# Tuning a nanobody against a HEPN domain protein

A loop glutamine, surrounded by nanobody side chains, is the most distinctive residue of this site on a HEPN domain-containing protein from Betaproteobacteria. Both the structures and the effect of each swap are computed, not measured.

Target sequence: MDEQPIETSQLAALETYFEDRLQEAVDALAGSGESFLSRFLRDSLAHDLKTFHTPSTDRVRPMFLKYLGRDITEGWRWNQMEPAQARAELNALARKRGSIAHRAGRPATGSATKHAVSRDDLRRHLHFIRQLVLATDAMLAE

Starting nanobody: QVQLVESGGGLVQAGGSLRLSCAASGSTSTIYSMGWYRQAPGKQRELVAAIFWTGSTNYADSVKGRFTLSRDNAKNTVYLQMNSLKPEDTAVYYCNVDYFDDYWGQGTQVTVSS

Numbering is sequential along each chain, with no antibody scheme. That glutamine, target Gln80, initially meets binder Ser33, Tyr37, Leu47, Ala50, Phe52 and Asn96. Its neighbour Asn79 hydrogen-bonds to CDR3, while binder Tyr32 and Trp53 lie against a target helix around Arg124. Each mutant is compared with the reference, the best design so far.

## 1. Phe100→Pro and Asp102→Asn

In CDR3, Phe100 rests on target His127 and Asp102 hydrogen-bonds to target Asn79. Adding these swaps should make binding much tighter, and this mutant becomes the reference.

Neither new residue keeps a steady contact, but binder Tyr99 now lies against target Arg123 and His127, and binder Ser29 bonds to target Asp120. The loop may be reshaped to present Tyr99, though neither swap can be credited alone.

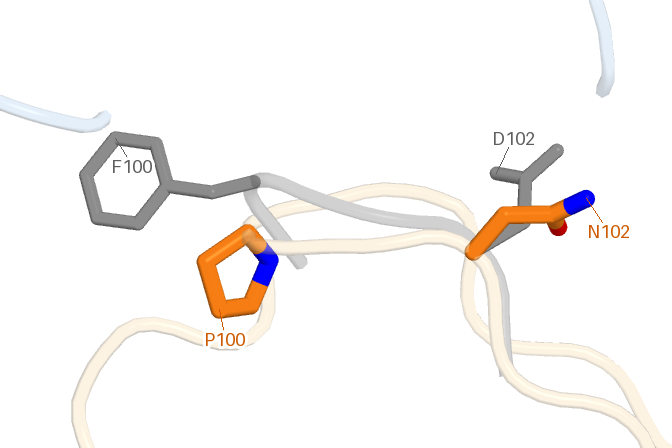
Phe100→Pro and Asp102→Asn, with old side chains (gray) overlaid on the new pose (orange) and no target residue (blue elsewhere) close enough to draw. The close-ups each come from a single predicted structure, whose polar contacts are dashed; only those that persist from model to model count as bonds in the text.

## 2. Phe52→Pro and Ser56→Asp

In CDR2, Phe52 sits against target Met81 and Gln85, and Ser56 grazes Gln85. With both swapped, binding would probably be badly compromised.

Pro52 keeps Gln85 but loses Met81, while the Asp56 backbone bonds to Gln85. Proline may cover too little surface or distort the strand, and the added charge could also matter.

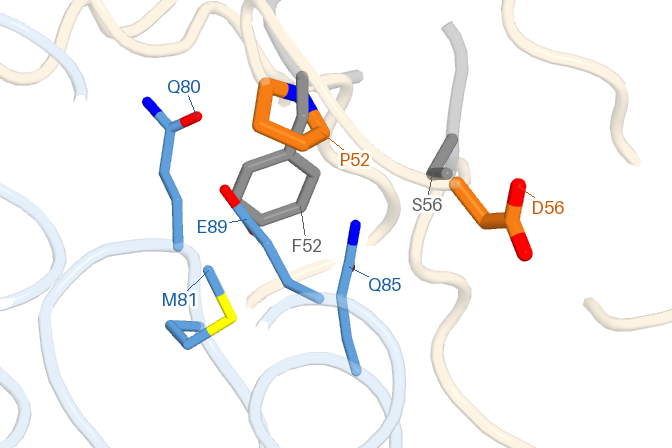
Phe52→Pro and Ser56→Asp beside target Gln80, Met81, Gln85 and Glu89.

## 3. Thr28→Asp and Asp98→Thr

Thr28 in CDR1 has no steady partner, whereas Asp98 in CDR3 touches and hydrogen-bonds to target Asn79. Honestly, this mutant looks like a big step backward in the prediction.

Asp28 gains a salt bridge to target Arg123, and Thr98 keeps the Asn79 bond but loses the packing. Perhaps the carboxylate at 98 is worth more than the new ion pair.

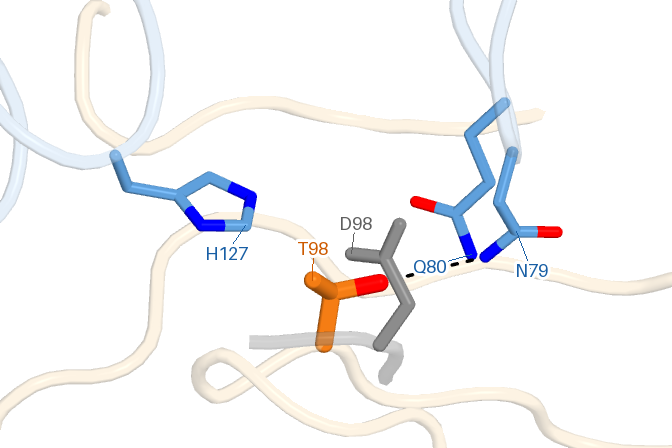
Asp98→Thr beside target Asn79, Gln80 and His127.

## 4. Thr30→Gln

Thr30 in CDR1 leans on target Asp120. The swap leaves predicted affinity about the same and is not kept.

Gln30 also reaches target Arg123, but ordering a longer, flexible side chain may cancel the benefit.

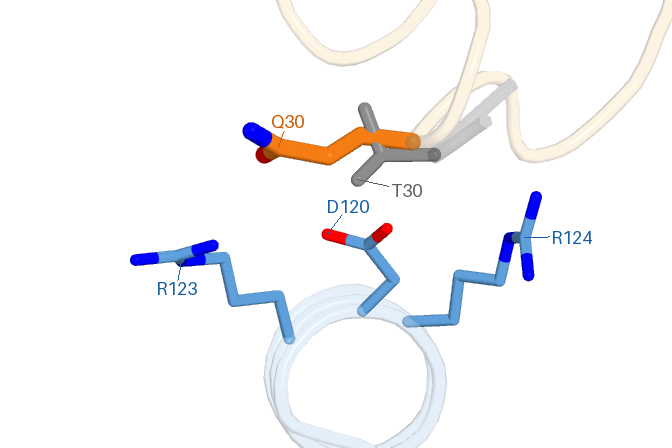
Thr30→Gln with target Asp120, Arg123 and Arg124.

## 5. Thr30→Ile and Tyr99→Ile

Thr30 touches target Asp120, while Tyr99 lies against target Arg123 and His127 and hydrogen-bonds to the Arg123 backbone. With these swaps, the modelled association seems to deteriorate sharply.

Ile30 adds contact with Arg123, but Ile99 has no steady partner. Losing the tyrosine's flat ring and hydroxyl is the likelier cause.

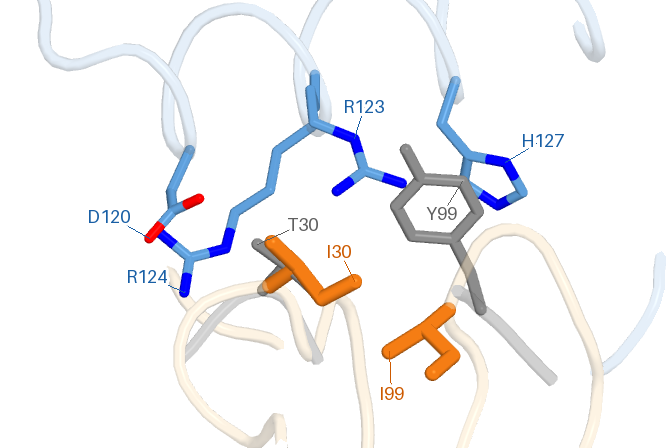
Thr30→Ile and Tyr99→Ile with target Asp120, Arg123, Arg124 and His127.

## 6. Thr54→Ser and Tyr99→Asp

Thr54 in CDR2 just brushes target Glu89, and Tyr99 covers target Arg123 and His127. Predicted affinity decreases relative to the reference.

Ser54 hydrogen-bonds to Glu89, but Asp99 only skims His127 and makes no salt bridge with Arg123. A short acid apparently cannot stand in for the ring.

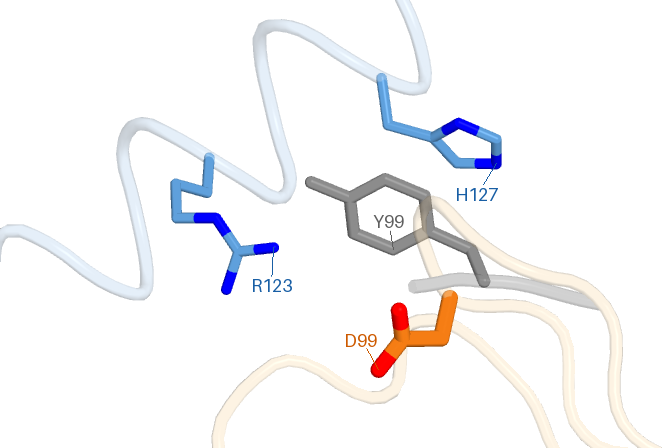
Tyr99→Asp beside target Arg123 and His127.

## 7. Ser29→Gly and Asp98→Glu

Ser29 bonds to target Asp120 and, through its backbone, to target Arg124. Asp98 holds target Asn79. Adding this pair should make binding much weaker.

Gly29 keeps only the backbone bond. Glu98 still touches Asn79 but bonds to target Trp78 and His127 instead. The longer acid may overshoot its partner, and glycine may loosen CDR1.

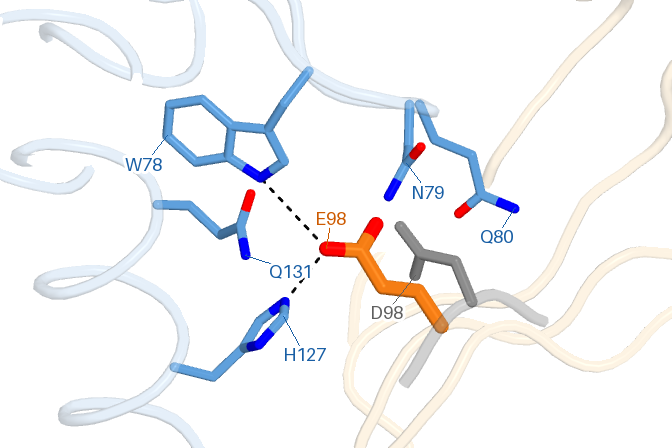
Asp98→Glu among target Trp78, Asn79, Gln80, His127 and Gln131.

## 8. Tyr99→His

Here Tyr99, the partner of target Arg123 and His127, changes alone. If this swap were made, binding would probably be compromised.

His99 makes no lasting contact. Aromaticity alone seems insufficient, so tyrosine's reach or hydroxyl probably matters.

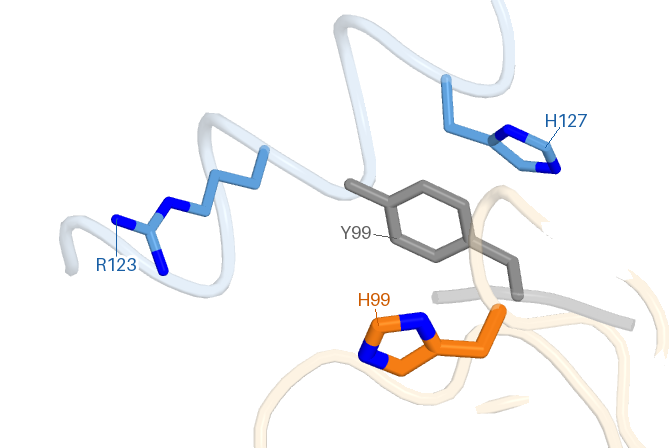
Tyr99→His beside target Arg123 and His127.

## 9. Ser29→Phe and Tyr32→Phe

In CDR1, Ser29 bonds to target Asp120 and Arg124, and Tyr32 nestles against target Arg124, His127 and Phe128. As modelled, this mutant looks like a step backward.

Phe32 keeps those neighbours and adds target Met81, but Phe29 loses both bonds. Bulk at a small polar position is a plausible culprit, although the missing Tyr32 hydroxyl could contribute.

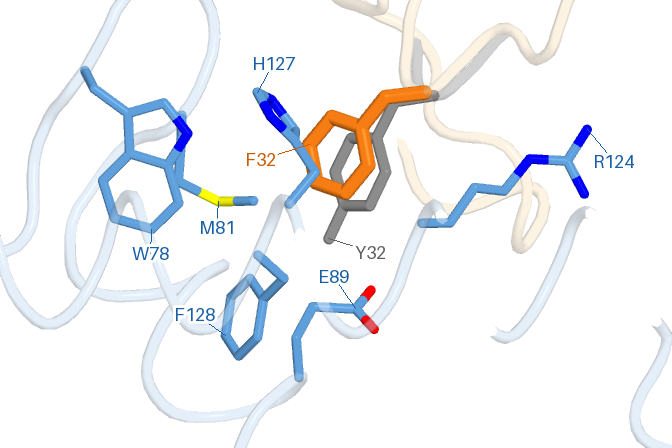
Tyr32→Phe among target Trp78, Met81, Glu89, Arg124, His127 and Phe128.

## 10. Tyr32→Phe and Tyr99→Val

Both tyrosines touch target His127, with Tyr32 also on target Arg124 and Phe128, and Tyr99 on target Arg123. The double swap greatly decreases predicted affinity.

Phe32 again stays packed, while Val99 comes away from the target. As with the other replacements at 99, losing that contact probably explains much of the drop.

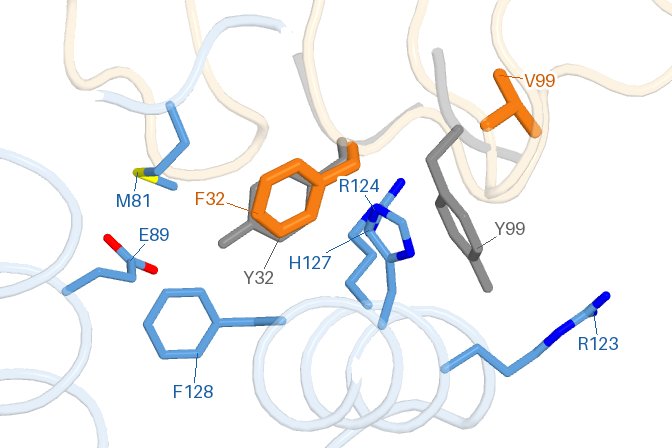
Tyr32→Phe and Tyr99→Val with target Met81, Glu89, Arg123, Arg124, His127 and Phe128.

## 11. Thr54→Asn

Thr54 makes only glancing contact with target Glu89. With asparagine here, the computed association seems to deteriorate.

Asn54 gains a hydrogen bond to Glu89, but neighbouring binder Trp53 loses target Asp121 and His125. The bond may not repay the lost tryptophan packing.

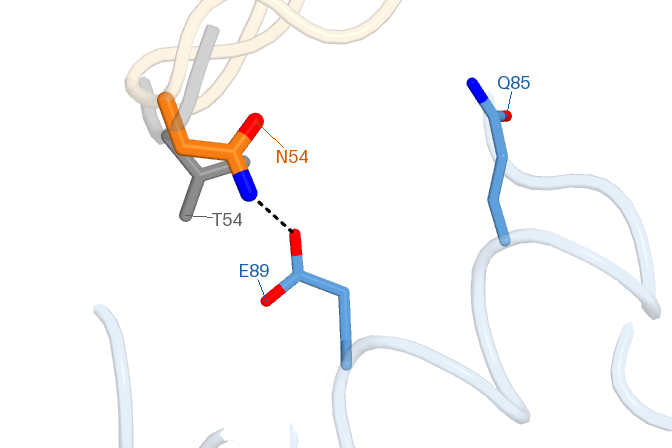
Thr54→Asn beside target Gln85 and Glu89.

## 12. Asn58→His

Asn58 in CDR2 bonds to the backbone of target Gln80 and touches target Glu82. Predicted affinity is roughly maintained, and the reference stays.

His58 keeps only the Glu82 contact, suggesting that this hydrogen bond is dispensable.

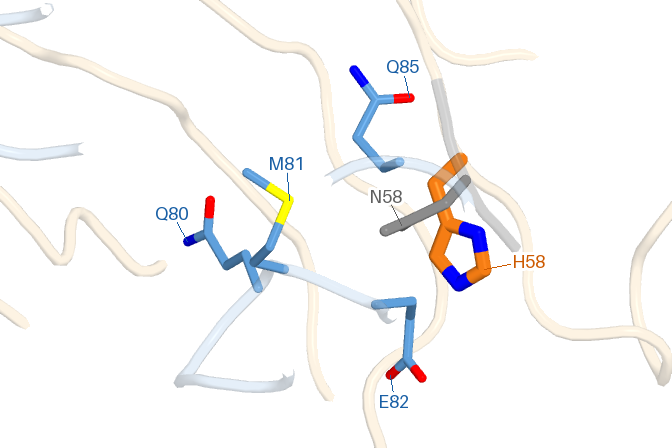
Asn58→His with target Gln80, Met81, Glu82 and Gln85.

## 13. Phe52→Arg

Phe52 lies against target Met81 and Gln85. Putting arginine here should make binding tighter, and this mutant becomes the reference.

Arg52 keeps both contacts and bonds to the backbone of target Gln80. Binder Tyr32, Met34 and Tyr37 also gain bonds to target Glu89, Gln80 and Asn79, respectively. Unlike proline, arginine seems long enough to preserve the packing while adding a hydrogen-bond donor.

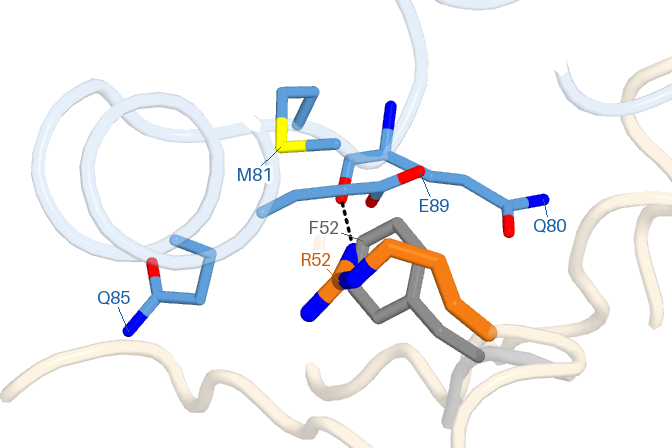
Phe52→Arg beside target Gln80, Met81, Gln85 and Glu89.

## 14. Ser29→Ala

Ser29 still bonds to target Asp120 and Arg124. With alanine, binding would probably be about the same, so serine stays.

Ala29 loses the Asp120 bond but keeps its backbone bond to Arg124. Small size seems to matter more than the hydroxyl.

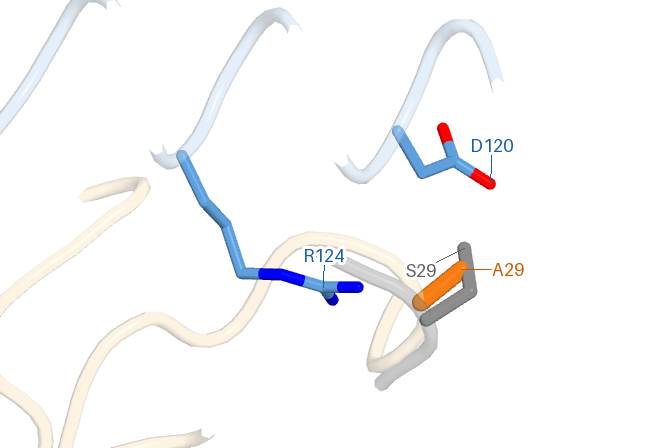
Ser29→Ala beside target Asp120 and Arg124.

## 15. Asp98→Lys

In this reference, Asp98 hydrogen-bonds to both target Asn79 and His127. Frankly, the prediction makes this look like a major setback.

The mutant cannot be placed reliably on the target, so its contacts are unknown. A long cation presumably cannot replace a short acid bridging loop and helix.

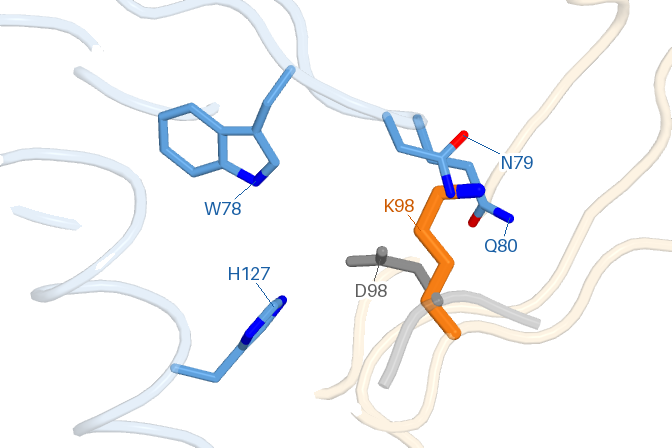
Asp98→Lys overlaid on the reference pose, with target Trp78, Asn79, Gln80 and His127.

## 16. Tyr32→Asn

Tyr32 now contacts target Met81, Arg124, His127 and Phe128 and hydrogen-bonds to target Glu89. The swap sharply decreases expected affinity.

Asn32 merely grazes Arg124 and His127. A new salt bridge from binder Arg52 to Glu89 apparently cannot make up for the space the ring leaves empty.

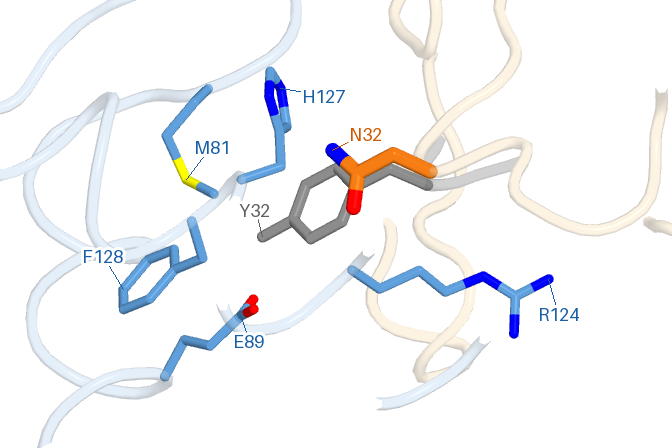
Tyr32→Asn among target Met81, Glu89, Arg124, His127 and Phe128.

## 17. Tyr32→Phe and Asp98→Val

Tyr32 bonds to target Glu89, and Asp98 to target Asn79 and His127. With both swapped, the modelled association seems to deteriorate severely.

No trustworthy pose emerges, so contacts cannot explain the result. Neither new side chain can hydrogen-bond, and earlier mutants make position 98 the stronger suspect.

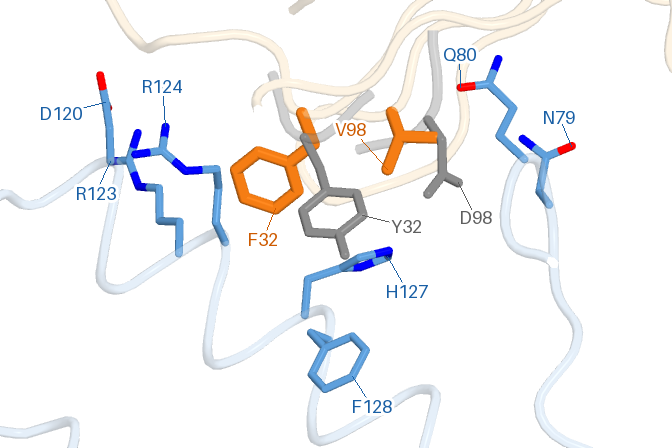
Tyr32→Phe and Asp98→Val with target Asn79, Gln80, Asp120, Arg123, Arg124, His127 and Phe128.

## What this target wants

The best design is mutant 13, which carries Phe52→Arg, Phe100→Pro and Asp102→Asn. Its interface is confidently modelled, and it is predicted to bind far better than the start.

Final sequence: QVQLVESGGGLVQAGGSLRLSCAASGSTSTIYSMGWYRQAPGKQRELVAAIRWTGSTNYADSVKGRFTLSRDNAKNTVYLQMNSLKPEDTAVYYCNVDYPDNYWGQGTQVTVSS

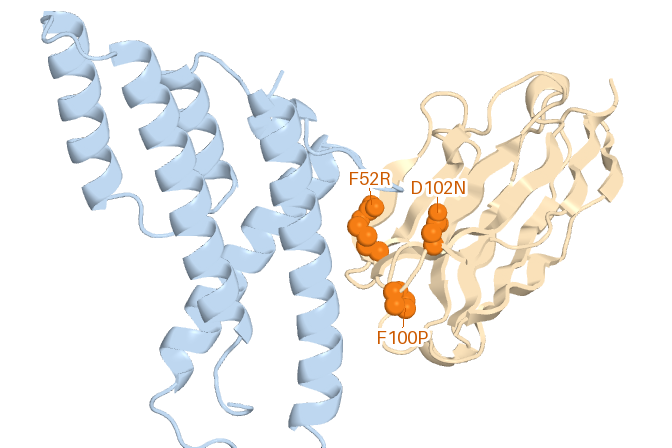
The final complex, with the target pale blue, the binder pale orange and the changed side chains as orange spheres.

The predictions favor a binder that grips both the target's Asn79–Met81 loop and its Asp120–Phe128 helix. Against the helix they favor large aromatics at binder Tyr32, Tyr99 and probably Trp53, which is never swapped itself. Binder Pro100 and Asn102, as a pair, seem to help indirectly by bringing Tyr99 into contact.

At the loop, they favor a long hydrogen-bond donor at binder position 52 and a short acid at 98, where every mutant lacking aspartate fares far worse. There is some latitude elsewhere on the binder, with Ala29, Gln30 and His58 each about neutral.

They argue against shrinking binder Tyr32 or Tyr99, replacing Asp98, and probably adding bulk at 29. A new hydrogen bond or salt bridge is not expected to pay if it costs the aromatic packing on the helix.